Fitting a minibinder to the edge of an OB fold

A histidine sits near the end of an exposed beta strand on our target, a Zn-ribbon domain-containing OB-fold protein from Actinomycetota. A 63-residue minibinder lays its own strand alongside, while its first helix covers the neighboring, largely nonpolar surface. All structures and binding outcomes here are computed predictions, and none comes from an assay.

The target sequence: MTTTAARPAAPPRPLPDEDSREYWAALREHRITLQACTSCNRRRFPATPSCPYCAHPEWSEEEAAGTGTVYSYIVVHRAFDAAFAADVPYTVATVDLDGGGRMVARMDTTPAIGARVAPDFVDHPEWTELRFRDQETA

The starting binder: GKKRKRGAEIDLDFPVPVEFHPIMMRIVLDFLEHYDADDEEDVKKLIERIEKAYEEWKKKRNQ

Folding the sequences together gives this model.
């Protein structure tokens, strides 16, 4: 990218496709929906055209509470862009959801492995971002 | 299991869109199965794998 760019100050918004459109639309209403295979009943994330476990091409939407348990995380640092200085460091966590399935989302604090989490919906002007937060008050 | 560390810290030179987070975390999980998150050279390899995957992801997204 050679325009000057450049520089975007804001995080890129998602580009929903035919497999993920329902997920992003539900987030706008502060709901979480996941694909669930109609053959093996497993939930999955992110959305895919067919089941990664049994290859079946059909799925239904299942609503999830979004509570769960941290399986793993990574802490991301940014050392080069002052425009994002207030936004770093941040954590991206892999979460095993209550009710099944595994999701990935940002947390603003670094959790312990095994920590309980709940969803935190962050509304941007044109889309809503799912994050997780430590479930201290649940 | 010999390995109990399931977290890592990395420096990235670029913003990471939320749609890429699942791909990144799969790479991280594979890394933690085989490498040491406290070893600087291993972490450098992790970052290189993430960068490569991100460039490929961007190409697909632009098609």
């Amino acid at each position: 990218m050679t325009t000057t760019a450049a520089r975007p100050a804001a995080p890129p918004r998602p580009l929903p496709d035919e497999d993920s459109r329902e997920y992003w639309a539900a987030l706008r209403e502060h709901r979480i929906t996941l694909q669930a295979c109609t053959s093996c009943n497993r939930r999955r994330f992110p959305a895919t055209p067919s089941c990664p476990y049994c290859a079946h091409p059909e799925w239904s939407e299942e609503e999830a509470a979004g509570t769960g348990t941290v399986y793993s995380y990574i802490v991301v640092h940014r050392a080069f862009d002052a425009a994002f200085a207030a936004d770093v460091p941040y954590t991206v966590a892999t979460v095993d959801l209550d009710g099944g399935g595994r999701m990935v989302a940002r947390m603003d604090t670094t959790p312990a492995i095994g920590a309980r989490v709940a969803p935190d919906f962050v509304d941007h002007p044109e889309w809503t971002e799912l994050r997780f937060r430590d479930q201290e008050t649940a | 299991g010999k390995k109990r560390k399931r977290g890592a810290e990395i420096d990235l030179d670029f913003p990471v869109p939320v749609e890429f987070h699942p791909i990144m975390m799969r790479i991280v999980l594979d890394f933690l199965e085989h490498y040491d998150a406290d070893d600087e050279e291993d972490v450098k390899k992790l970052i290189e794998r993430i960068e490569k995957a991100y460039e490929e992801w961007k190409k697909k997204r632009n098609q």

That histidine is the target's H77. The binder's A8, I10 and L12 form backbone hydrogen bonds along the stretch from target Y73 to H77. Each variant is built on the incumbent, meaning the best design so far, and all substitutions are in the binder.

Is a version with L12M, P15A, P17T and R61A a better binder than the starting design? No, it is predicted to be far poorer. Originally, binder L12 rests against target V76, P17 against target P12, and R61 against target L15 while hydrogen bonding to the backbone of target R13. The variant cannot be placed reliably, so its contacts offer no explanation.

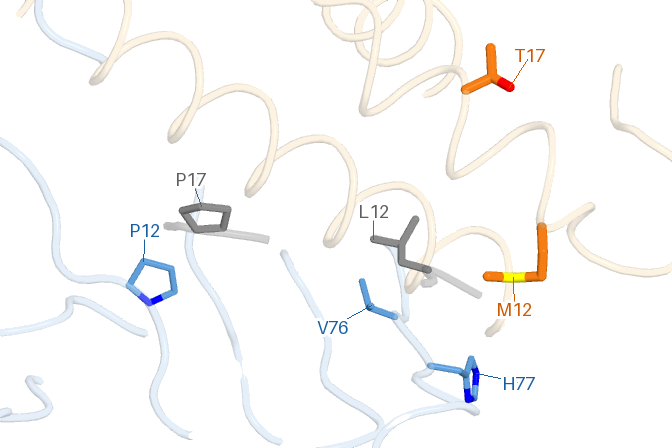
P17T and L12M laid onto the earlier design's pose, with old side chains gray, new ones orange, and target P12, V76 and H77 blue. Dashes in these pictures mark polar contacts in a single prediction; the text counts only contacts that most of the models share.

Should G7N be considered a downgrade? No, it is a predicted upgrade and becomes the incumbent. The glycine, in the binder's strand, only grazes target S72 and Y73, whereas asparagine lies against Y73. That added contact, or a less flexible strand, may outweigh the loss of binder D13's contact with target F80.

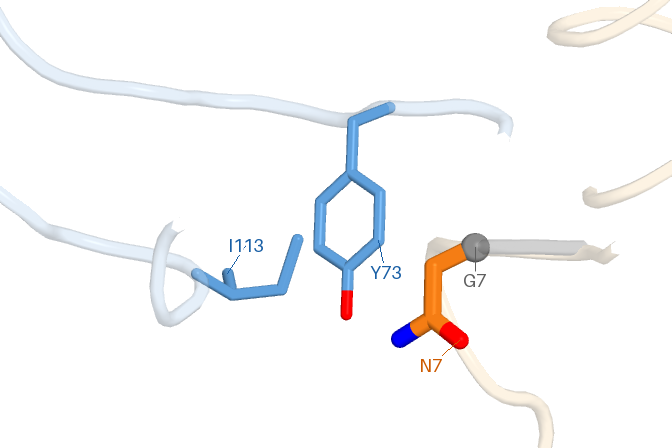
G7N beside target Y73 and I113.

Is binding better after R6I, I10F, L29I and R61L? No, it is predicted to be much worse. Binder loop position 6 gives up target Y71, I113 and its backbone hydrogen bonds, touching only S72. Position 10 loses target V76 and its backbone bond to H77, and position 61 leaves target L15. Position 29 gains contacts, but frayed strand pairing plausibly matters more.

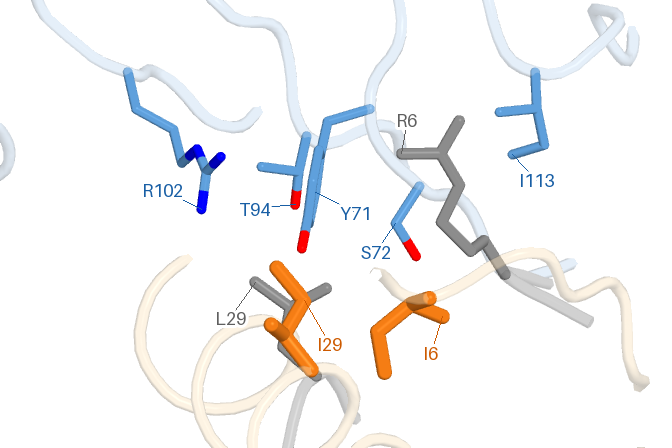
R6I and L29I with target Y71, S72, T94 and I113.

Should R6Y, A8K, D11E and R61H go into an affinity-maturation round? No, together they seem to undermine predicted binding severely. In the incumbent, R6 and A8 hold the target's strand through backbone bonds, D11 skims target H77 and A79, and R61 meets target L15. The variant has no dependable pose, and no single substitution can be blamed.

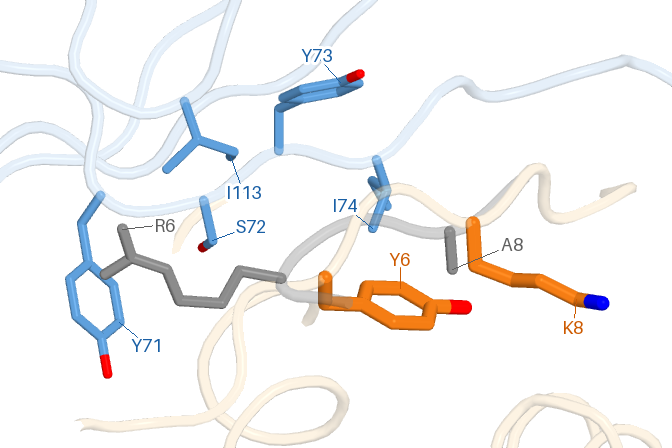
R6Y and A8K near target Y71, S72, Y73, I74 and I113.

Would I regret ordering R6T, N7Y, D11F and P22L together? Probably, since modelled binding gets far worse. The new aromatic rings meet target Y73 and H77, and helix position 22 trades target F45 for V104. Threonine loses the arginine's contacts with target Y71 and I113 and its backbone bond to Y73, which may contribute.

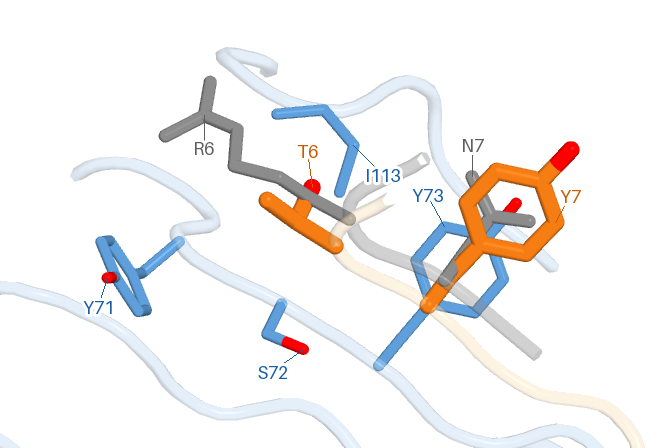
R6T and N7Y with target Y71, S72, Y73 and I113.

Would H21F be a gain or a loss for binding? A predicted gain, and it is carried forward. Histidine, on the binder's first helix, contacts only target V92, while phenylalanine also reaches Y90, A105 and R106. A likely reading is that this patch prefers a nonpolar side chain to a polar ring that is costly to take out of water.

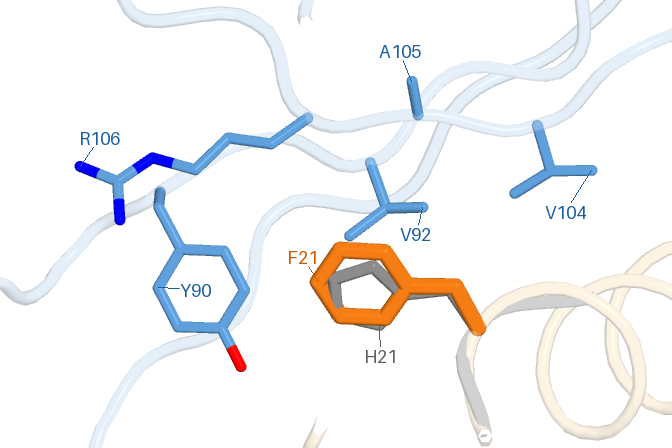
H21F among target Y90, V92, V104, A105 and R106.

Is the L29I version a better binder than the incumbent? No, they are predicted to be on par, so leucine stays. On the helix, isoleucine keeps target Y71 and adds S72 and T94, while binder I10 loses target V76. This suggests L29I alone did not cause the earlier drop.

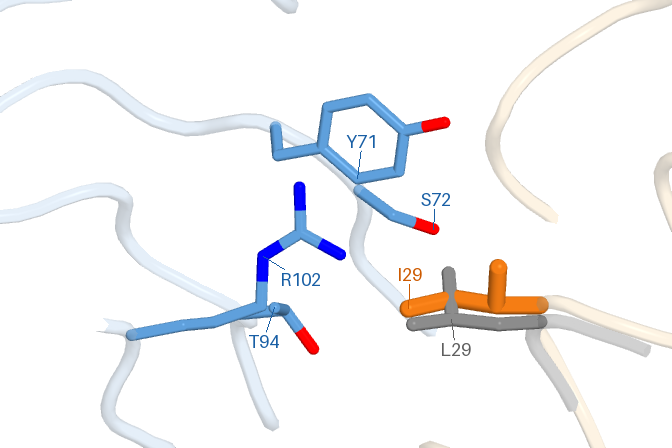
L29I beside target Y71, S72, T94 and R102.

Does the variant with R6K, E9D, L12I and F21D count as a downgrade? Yes, a large predicted one, with no trustworthy pose. The incumbent's residues here touch target Y71, I113, V75 through H77, and the V92 patch. Putting a charged aspartate on that patch looks costly, though its effect is not isolated.

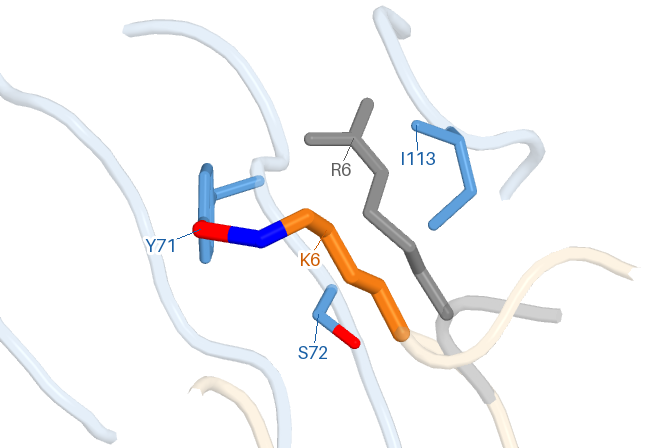
R6K with target Y71, S72 and I113.

Does binding improve after D11Y, L12P, P22Q and L29E? No, the prediction is far worse. Tyrosine meets target H77, glutamine retains target F45 and P46, and glutamate adds hydrogen bonds to target S72 and T94. Proline, however, has no backbone NH to donate, and position 12 loses its bond to target H77. Interrupted strand pairing is one suspect, and partial burial of the glutamate's charge is another.

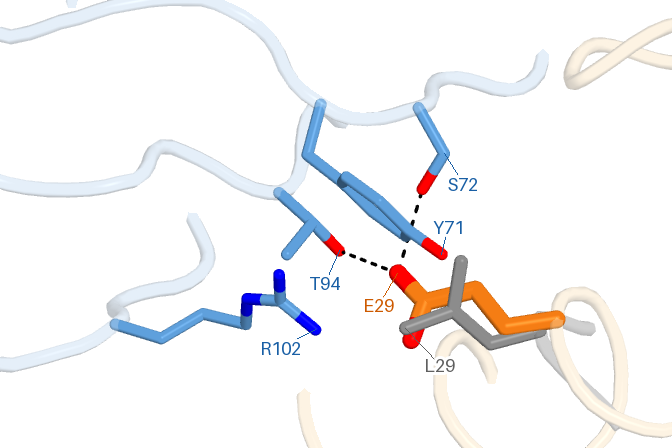
L29E beside target Y71, S72, T94 and R102.

Does E9T belong in an affinity-maturation round? It is optional, as predicted binding seems unaffected, and the incumbent stays. Threonine keeps this strand position against target V75 but drops the hydrogen bond to H77, which therefore appears dispensable.

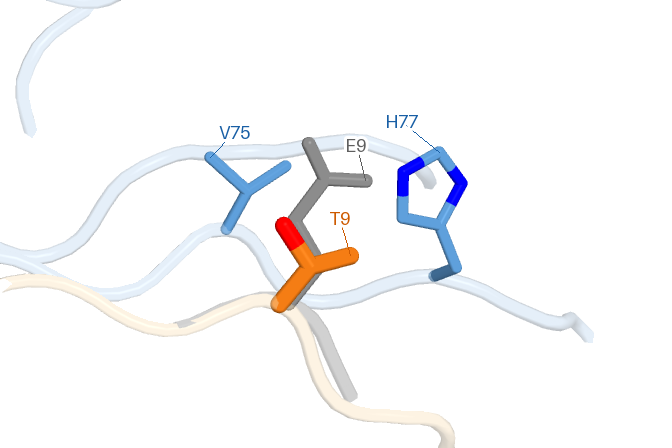
E9T next to target V75 and H77.

Is the combination of E9D, D11Y, L29N and L32F something I'd regret ordering? No, it improves predicted binding and becomes the incumbent. On the strand, aspartate leaves target V75 but still bonds to H77, and position 11 shifts from target A79 to H77. On the helix, asparagine keeps target Y71 and adds hydrogen bonds to S72 and T94 without bringing a charge. Phenylalanine settles against target S72, which leucine only brushed. Binder R6 loses its backbone bond to that serine, and credit for the net gain belongs to the group.

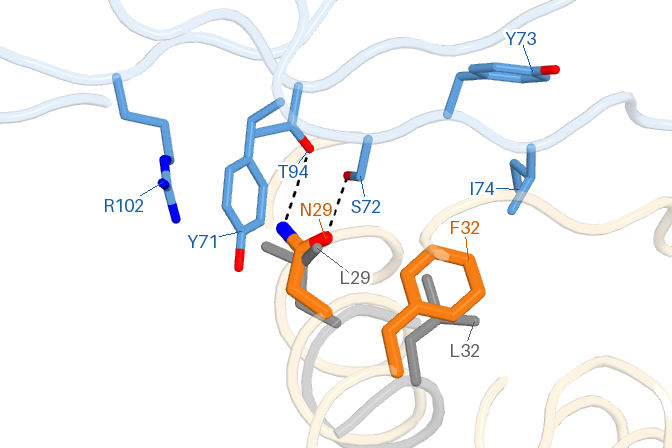
L29N and L32F with target Y71, S72, Y73, I74 and T94.

Would Y11F be a gain or a loss? Neither, by prediction, so tyrosine remains. Phenylalanine still lies against target H77 and also touches A79, suggesting that the tyrosine's hydroxyl contributes little.

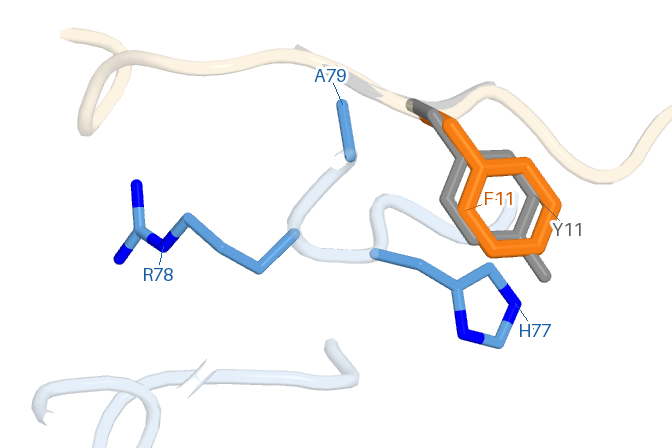
Y11F near target H77, R78 and A79.

Does D13V make a better binder than the incumbent? No, the two are modelled as about equal, and it is not kept. The loop aspartate hardly reaches target R78 and A79. Valine contacts target F80, and binder P15 gains target R78, but these additions bring no evident benefit.

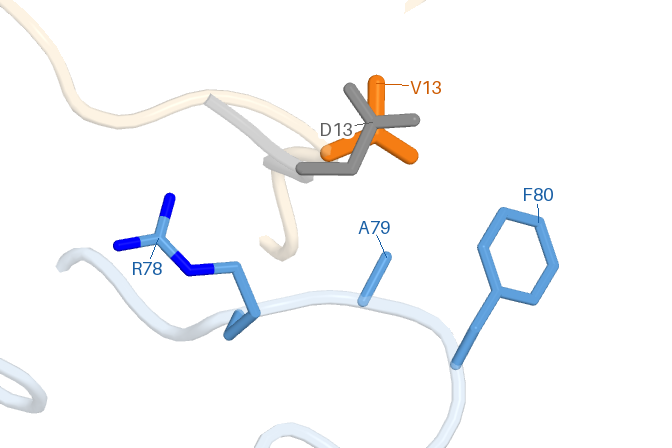
D13V near target R78, A79 and F80.

Should M25L be seen as a downgrade? No, the prediction is essentially a lateral move, and methionine stays. Leucine holds target I74, V92 and V104 but loses Y73, and its helix neighbors F21 and M24 shed some contacts. Covering the central nonpolar patch may be enough.

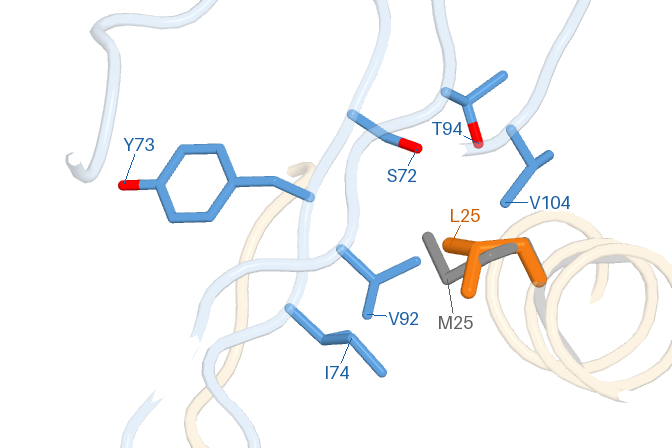
M25L among target Y73, I74, V92 and V104.

Is binding better after A8S, or not? It is predicted to be unchanged, so alanine is retained. Both residues bond to target Y73 and V75 through the backbone, which probably explains why either small side chain serves.

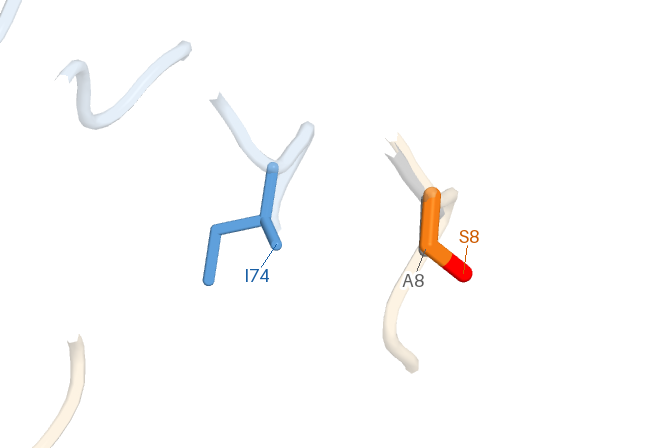
A8S beside target I74.

Should L12S go forward into affinity maturation? No, it seems to weaken predicted binding. Leucine's backbone bonds to target H77 and A79, while serine's keeps only H77. The larger, nonpolar side chain may help seat this end of the binder's strand.

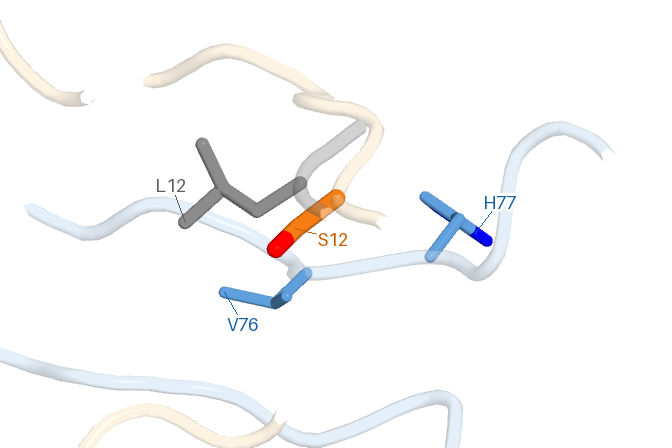
L12S with target V76 and H77.

Might I regret ordering I10S? Probably, because computed binding gets far worse. Serine preserves the contact with target I74 and the backbone bonds to V75 and H77, and even adds a bond to V75's backbone. The contacts alone do not explain the drop. Isoleucine's nonpolar bulk and preference for strands are plausible reasons.

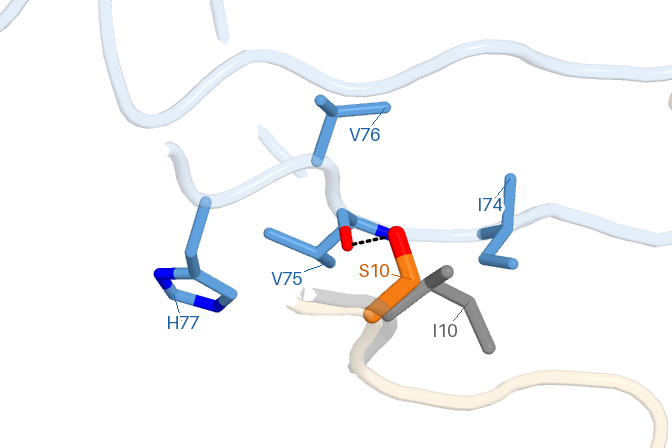
I10S along target I74, V75, V76 and H77.

Is F21L a gain or a loss for binding? Neither one is predicted, and phenylalanine stays. Leucine keeps target V92 but loses Y90, A105 and R106, and binder V18 loses target E129. Since histidine also touched only V92, nonpolar character seems to matter more here than the ring's reach.

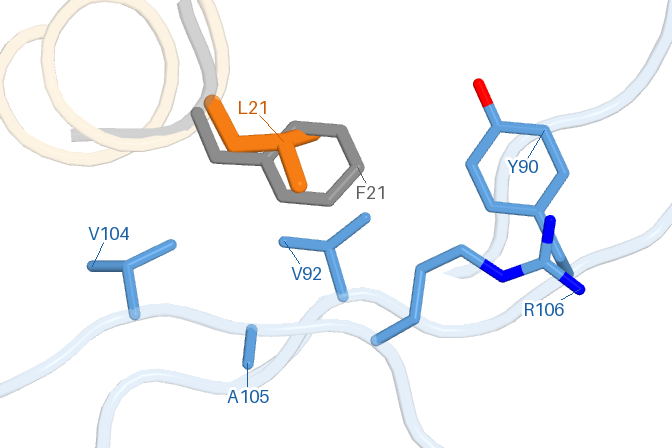
F21L among target Y90, V92, V104, A105 and R106.

The best design overall carries G7N, E9D, D11Y, H21F, L29N and L32F. It is predicted to bind far better than the start, with a confidently modelled interface.

Its sequence: GKKRKRNADIYLDFPVPVEFFPIMMRIVNDFFEHYDADDEEDVKKLIERIEKAYEEWKKKRNQ

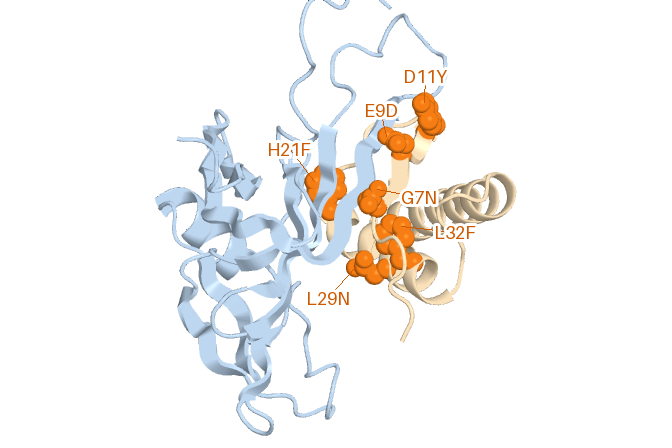
The whole final complex, with the target pale blue, the binder pale orange, and side chains that differ from the start as orange spheres.

The predictions favor a binder whose strand pairs continuously with the target from Y73 to A79, through binder positions 6, 8, 10 and 12. Isoleucine at 10 and leucine at 12 are preferred to serine, a small residue suffices at 8, and asparagine beats glycine at 7. Arginine at 6, against target Y71 and I113, looks worth keeping, although it is only ever replaced alongside other substitutions.

On the binder's helix, they favor nonpolar side chains over target I74, V92 and V104: phenylalanine or leucine at 21, and methionine or leucine at 25. Asparagine at 29 and phenylalanine at 32, near target S72, are favored as a package with aspartate at 9 and an aromatic ring at 11, beside target H77. The predictions argue against proline in the paired strand, polar side chains at 10, 12 or 21, and assuming that an extra contact means tighter binding.